The target is a KH domain protein from Akkermansiaceae.

Target sequence: MHPAVEQIRQYLQLIALQFVQHPEQAELRVAESPQGDAVRFRLILEKTDVARIIGRNGMTASAIRSLAKAAGEKNGIKVIVHMLSHEEAAEQA

Starting nanobody, numbered sequentially along the chain: EVQLVESGGGLVQAGGSLRLFCAASGFTSIPLMSAWLRQAPGKRREWVALISKDGWIEYAKSVKDRFTISRDNAKNTVSLQMNSLKPEDTAIYFCAKVYRRDGSSLFSWGQGTQVTVSS

Predicted starting complex, target first:
């Protein structure tokens, strides 16, 4: 796994810790493309924690995604960040 | 199930020092990340310091050079040395750890320990 991907993982983990009230329901899943040029981060949370991390008008989630994408672009990696409830994550199968 | 217990909080005068400890119990592997966070009354929880499994350390700007995170993997503990304390450091301090399970990161945090810095 590219070192930049590990740094983005650590960044998202720290952000989740700041927002979640139900850590026992929190997960961060990471999936890399076979070529290693794209990575998807799915932060799966209890539904009230999803609302908390999205913030007013989605501004908090937008900022989190922008920073993660910028870090990825600096290293030639396409980064996709989703904040989901467990129900929403199950629907994406 | 991992249970985290913080200790070492208390009342201290501005300019003083405290050392916080976080002990993990239950079945545990070495975590991907250990962190300290804090929440002052009426404010959002903010991160303070972290140490990754590989030993990478980061501090929030407001505490850099005053606080030191360290860990003892053999005892499965992490600590936070807090020097030159200011009234604005007053908060409940939480220990948090992130563990790998399969392709996921799983989170745990404790009840917190109160730190009060008087002027």
């Amino acid at each position: 796994m590219h070192p930049a991907v590990e740094q983005i993982r650590q960044y998202l983990q720290l952000i989740a810790l700041q927002f979640v009230q139900h850590p026992e329901q929190a997960e961060l899943r990471v999936a890399e493309s076979p070529q290693g040029d794209a990575v998807r981060f799915r932060l799966i949370l209890e539904k009230t924690d999803v609302a908390r991390i999205i913030g007013r008008n989605g501004m908090t989630a937008s900022a989190i995604r922008s920073l993660a994408k910028a870090a990825g672009e600096k290293n030639g990696i396409k980064v996709i960040v989703h904040m989901l409830s467990h129900e929403e994550a199950a629907e994406q199968a | 199930e991992v249970q985290l217990v913080e200790s070492g909080g208390g009342l201290v005068q501005a300019g003083g020092s405290l050392r916080l400890f976080c002990a993990a119990s239950g079945f545990t592997s070495i975590p991907l990340m250990s962190a300290w966070l804090r929440q002052a009354p009426g404010k959002r929880r903010e991160w303070v310091a972290l140490i990754s499994k590989d030993g990478w350390i980061e501090y929030a700007k407001s505490v850099k050079d005053r606080f030191t995170i360290s860990r003892d993997n053999a005892k499965n503990t992490v600590s936070l040395q807090m020097n030159s304390l200011k009234p604005e450091d007053t908060a409940i301090y939480f220990c948090a750890k992130v563990y790998r399970r399969d392709g996921s990161s799983l989170f745990s945090w404790g009840q917190g320990t109160q730190v009060t810095v008087s002027s």

All structures and binding effects described here come from computation, and none has been measured.

## Design 1

Problem: In the binder's CDR3 loop, R100 lies close to another positive residue, R9 on a target helix. What does R100->E do?

Solution: The substitution is predicted to be strongly beneficial and is carried forward. E100 only grazes R9 in this model, and binder S105 loses its packing against target Q13. The gain probably comes from replacing charge repulsion with a mild attraction.

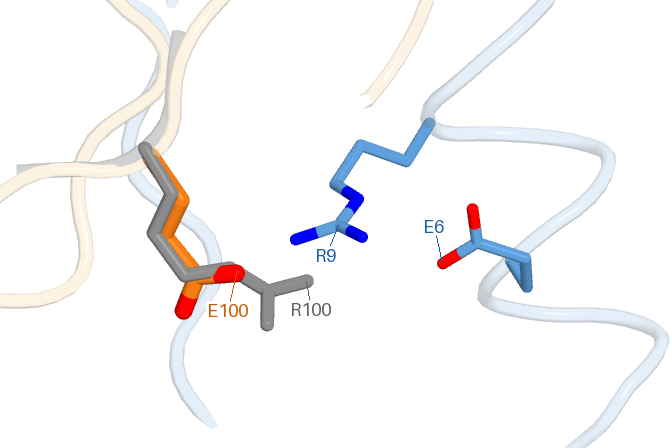
R100->E is shown near target E6 and R9, with the old side chain gray, the new one orange and target residues blue. Here and below, any dashes link polar atoms that lie close in one sampled model; a bond that most other predictions lack is treated as absent in the text.

## Design 2

Problem: S105 in CDR3 hydrogen-bonds to target Q13, rests against target L28 and shares a backbone hydrogen bond with it. How does S105->A compare with the best design so far?

Solution: It is predicted to be deleterious, so S105 stays. Alanine keeps the backbone bond but loses the Q13 bond and the L28 packing. Binder R45 and W47 gain hydrogen bonds with target Q18, but these apparently cannot make up for the missing hydroxyl.

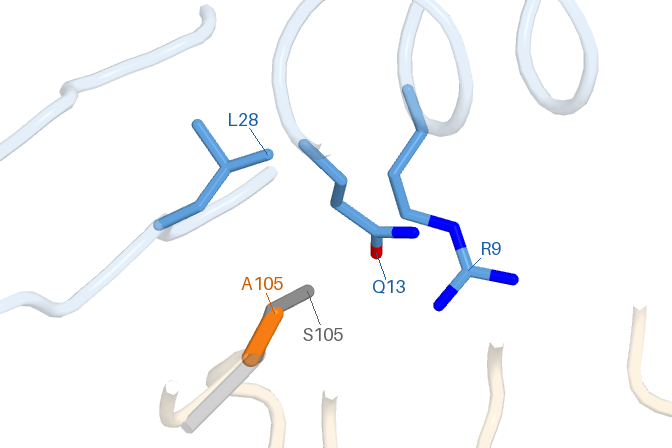
S105->A is shown with target R9, Q13 and L28.

## Design 3

Problem: G103 in CDR3 makes only glancing contact with target L28. What follows from G103->F?

Solution: The predicted effect is strongly deleterious, and G103 is kept. The variant has no reliable modelled placement on the target, so contacts cannot explain the result. The loop may need glycine's flexibility or lack room for a ring.

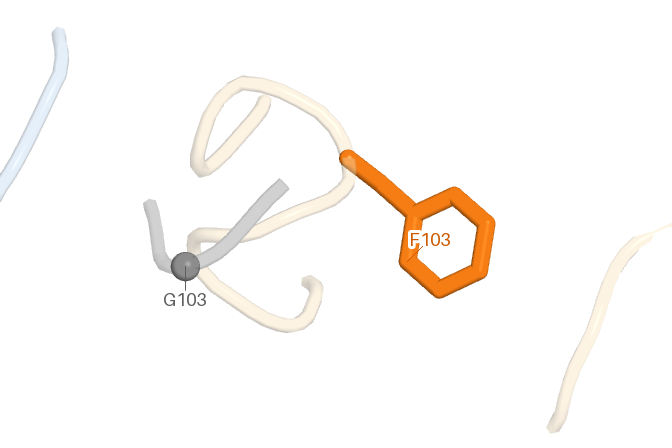
G103->F is overlaid on the earlier design's pose, with no target residue near enough to draw.

## Design 4

Problem: L106 in CDR3 lies against E27 on a target strand. What is expected of L106->R?

Solution: This design is predicted to be beneficial and becomes the best design so far. R106 still lies against E27 and adds a salt bridge to it, while binder S104 loses its packing there. Arginine likely suits the site because its long stem preserves contact while its tip complements the acid.

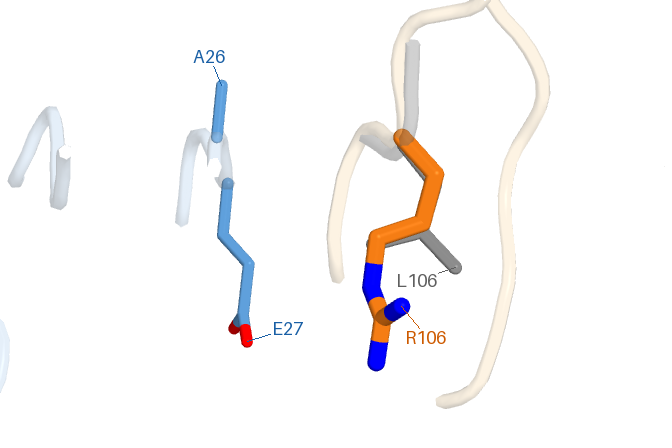
L106->R is shown beside target A26 and E27.

## Design 5

Problem: D102 in CDR3 has no consistent contact with the target. Does D102->S change anything?

Solution: The prediction is neutral, and D102 remains. Serine finds no lasting partner either, which suggests that this side chain contributes little to the interface.

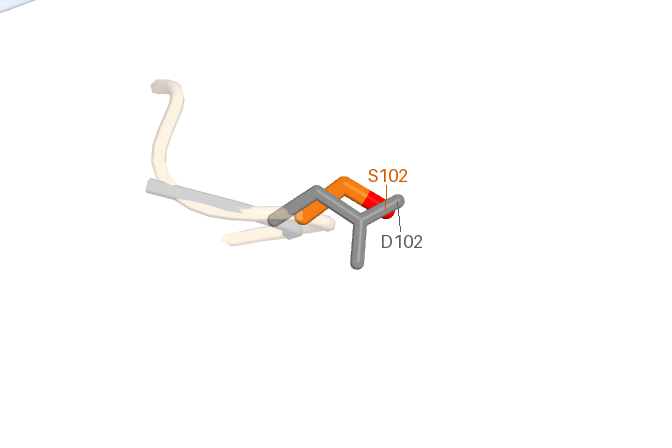
D102->S is shown with no target residue in drawing range.

## Design 6

Problem: F107 in CDR3 nestles among target Q13, A16, L17, P23, A26, E27 and L28. How does F107->M fare?

Solution: Methionine is predicted to be strongly deleterious and is not adopted. It loses E27 and L28. Elsewhere, binder M33 loses its packing with target Q10 and binder V98 with target L17, although binder S105 gains a hydrogen bond to target R9. A slender, flexible chain probably fills this pocket less well than a broad ring.

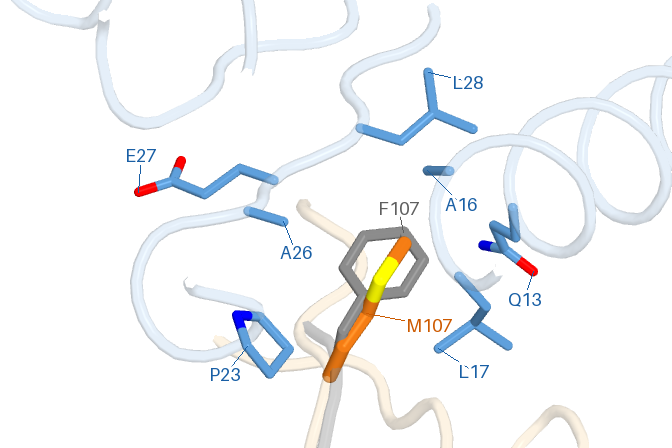
F107->M is shown among target Q13, A16, L17, P23, A26, E27 and L28.

## Design 7

Problem: S104 in CDR3 lightly brushes target E27, L28 and R29. What happens with S104->W?

Solution: A deleterious effect is predicted, so serine stays. Tryptophan settles against E27 and R29, but binder L32 loses contact with target R9. The bulky ring may shift the binder enough to cancel the value of its added contact.

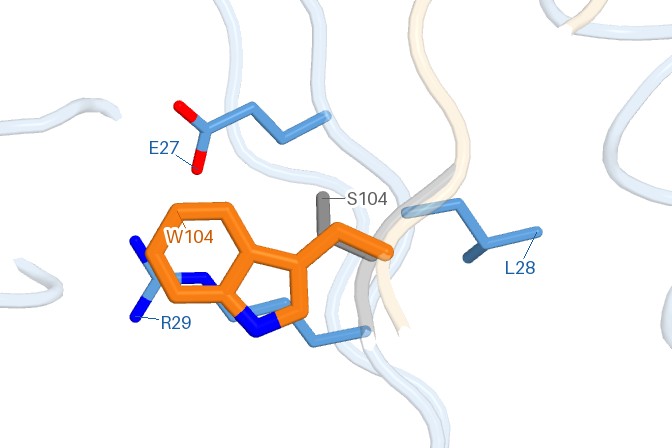
S104->W is shown alongside target E27, L28 and R29.

## Design 8

Problem: In the best design so far, E100 in CDR3 forms a salt bridge with target R9. What does E100->H do?

Solution: It is predicted to be strongly deleterious, and E100 is retained. Histidine makes no stable target contact, and binder F107 loses its packing against target L28. Since histidine is mostly uncharged, this suggests that the negative charge matters in itself, beyond the removal of the original arginine.

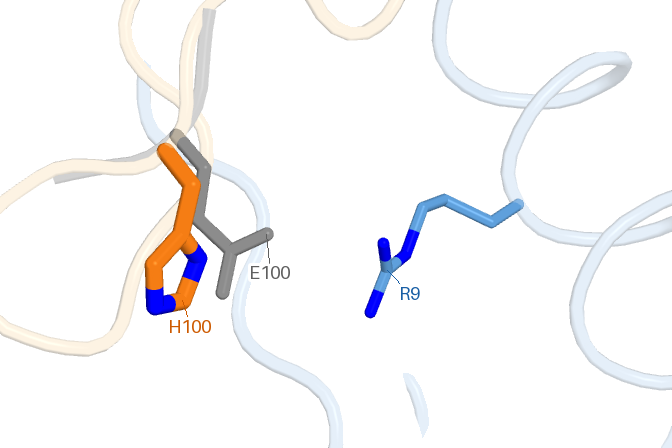
E100->H is shown near target R9.

## Design 9

Problem: R106 in CDR3 lies along target E27 and forms a salt bridge with it. How does R106->P compare?

Solution: Proline is predicted to be strongly deleterious, so arginine stays. No dependable bound arrangement emerges. Leucine also lacks a charge yet supports a modelled complex, so proline's restricted backbone is a likely cause, perhaps disturbing the neighboring pairing of binder S105 with target L28.

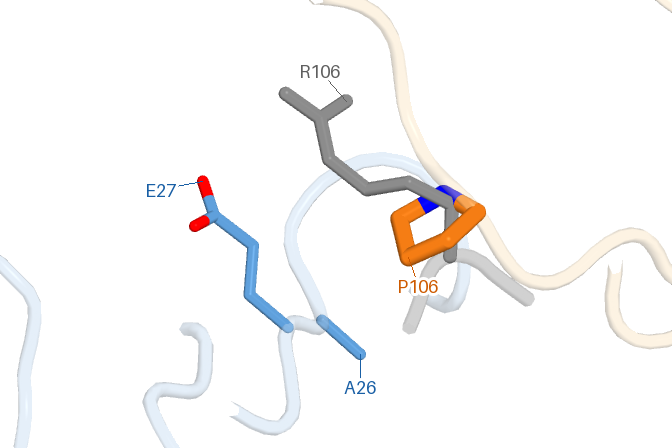
R106->P is overlaid on the earlier design's pose beside target A26 and E27.

## Design 10

Problem: The ring of binder F107 sits between target helix residues, including A16 and L17, and the strand residues E27 and L28. What is the effect of F107->D?

Solution: The substitution is predicted to be strongly deleterious and is dropped. The binder cannot be placed with any certainty. Aspartate would plausibly leave much of the pocket empty while burying a charge among nonpolar groups.

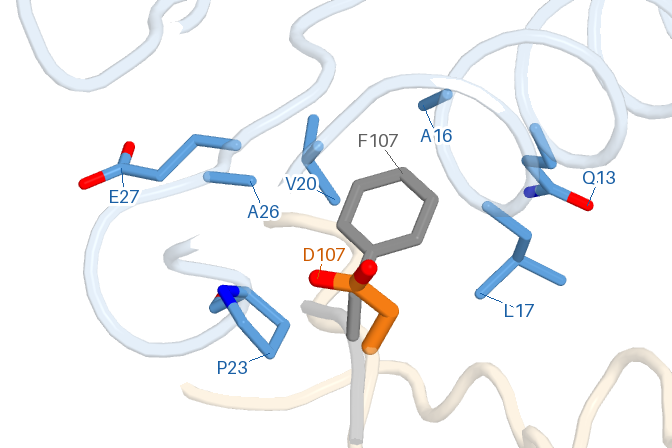
F107->D is overlaid on the earlier design's pose among target Q13, A16, L17, V20, P23, A26 and E27.

## Design 11

Problem: V98 in CDR3 rests against Q13 and L17 on the target helix. What comes of V98->L?

Solution: Although chemically conservative, it is predicted to be strongly deleterious, and V98 remains. There is no trustworthy complex from which to read new contacts. One possibility is that the space fits compact valine too closely to admit a longer side chain.

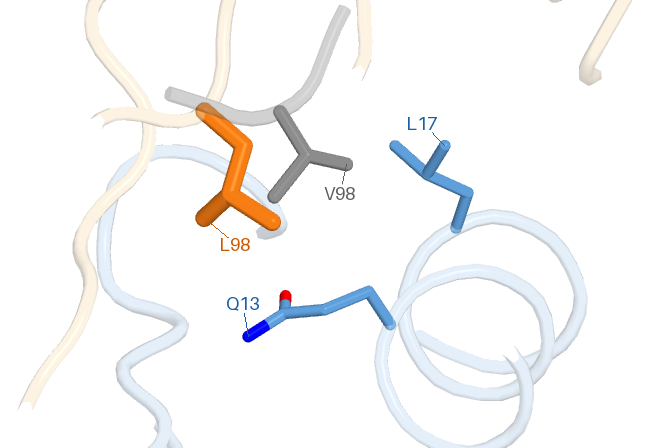
V98->L is shown with target Q13 and L17.

## Design 12

Problem: Binder S104 sits at the edge of contact with target E27, L28 and R29. How does S104->E fare?

Solution: The prediction is strongly deleterious, so S104 is kept. Glutamate contacts R29 and forms a salt bridge with it, but also approaches the negative E27. Repulsion may outweigh the bridge, and the tryptophan result suggests that added size carries a cost too.

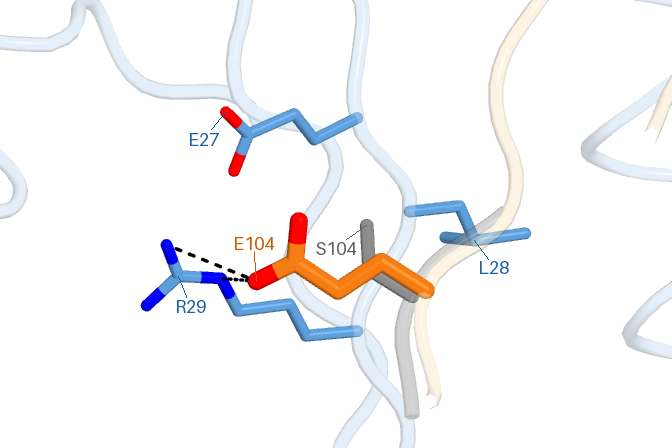
S104->E is shown next to target E27, L28 and R29.

## Design 13

Problem: D102 in CDR3 still lacks a regular partner on the target. What does D102->G do?

Solution: Glycine is predicted to be neutral and is not carried forward. It makes no persistent contact itself, though binder S104 now leans against target E27. Together with the serine result, this suggests that position 102 does not need its charge.

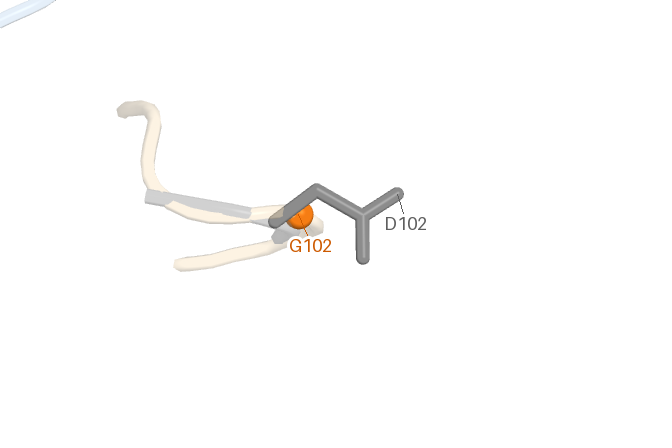
D102->G is shown with no target residue close enough to include.

## Design 14

Problem: S52 in the binder's CDR2 just reaches Q10 on the target helix. What is expected of S52->L?

Solution: A beneficial effect is predicted, making this the best design so far. L52 now sits against Q10, while binder L32 loses contact with target R9. Leucine probably spans a gap that serine leaves open, meeting the nonpolar stem of the glutamine.

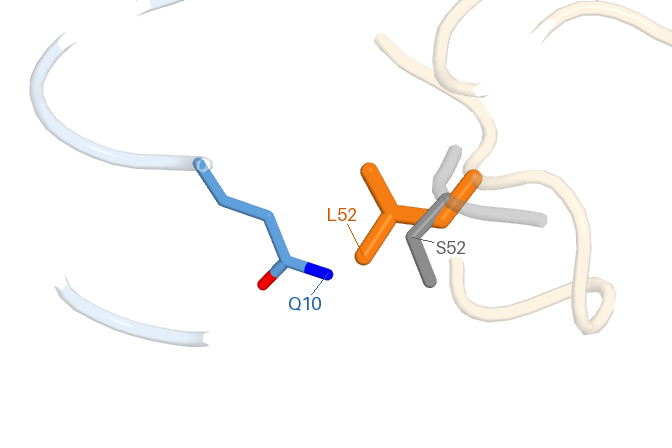
S52->L is shown beside target Q10.

## Design 15

Problem: With L52 in place, binder F107 still contacts target Q13, A16, L17, P23, A26, E27 and L28. How does F107->M fare in this background?

Solution: Again it is predicted to be strongly deleterious, and F107 stays. Methionine loses Q13, E27 and L28. Binder S105 also loses its packing against L28, while binder W109 gains contact with L17. Poorer filling of the pocket remains the likely reason.

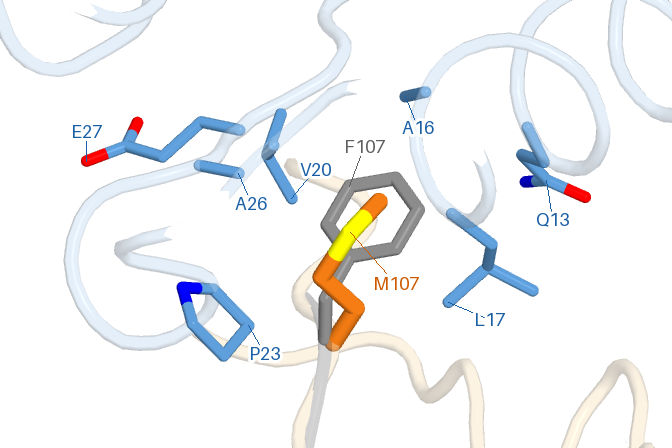
F107->M is shown among target Q13, A16, L17, V20, P23, A26 and E27.

## Design 16

Problem: S108 in CDR3 makes faint contact with target P23. What follows from S108->G?

Solution: The substitution is predicted to be neutral, so S108 remains. Glycine has similarly faint contact with P23, and binder L37 loses its packing against target Q18 without evident cost. The serine side chain appears to contribute little.

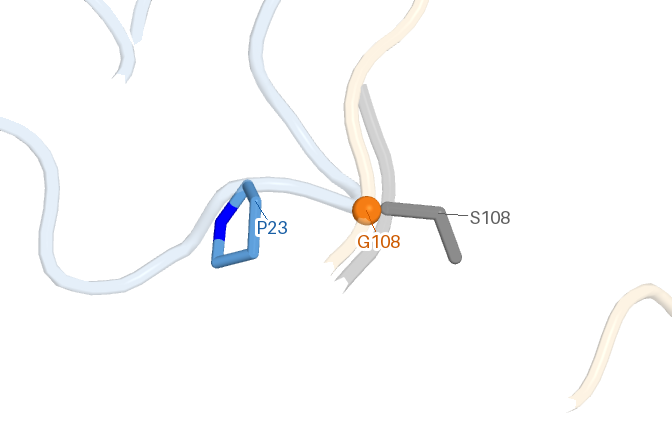
S108->G is shown near target P23.

## What the predictions favor

The best design overall is design 14, which carries R100->E + L106->R + S52->L. Together these substitutions are predicted to be strongly beneficial relative to the start.

Final sequence: EVQLVESGGGLVQAGGSLRLFCAASGFTSIPLMSAWLRQAPGKRREWVALILKDGWIEYAKSVKDRFTISRDNAKNTVSLQMNSLKPEDTAIYFCAKVYERDGSSRFSWGQGTQVTVSS

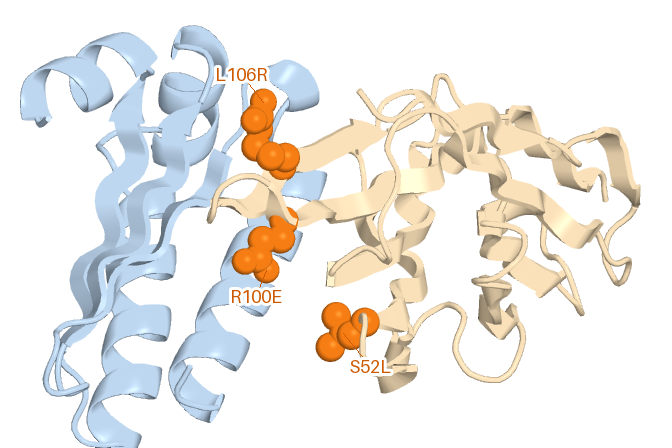
The whole final complex is shown with the target pale blue, the binder pale orange and side chains that differ from the start as orange spheres.

The predictions favor an interface built around binder F107, whose aromatic ring fills the pocket between the target's helix and strand. Beside it, compact V98 meets target Q13 and L17, while S105 offers a hydroxyl to Q13 and pairs its backbone with target L28. Binder M33, L37, W47, L50, A96 and W109 supply further packing, and R45 hydrogen-bonds to the target backbone, though no design tests these positions.

Around this core, the predictions favor an acid at binder position 100 facing target R9, leucine at 52 against target Q10, and arginine at 106 along target E27. The final model retains R106's packing but not its salt bridge, so that bridge is less certain. Binder positions 102 and 108 tolerate the small residues tried, without gain.

The predictions disfavor losing the binder's ring at 107, its acid at 100 or its hydroxyl at 105. They also argue against proline at 106 and larger side chains at 98, 103 and 104, even when, as at 104, the larger residue adds contacts.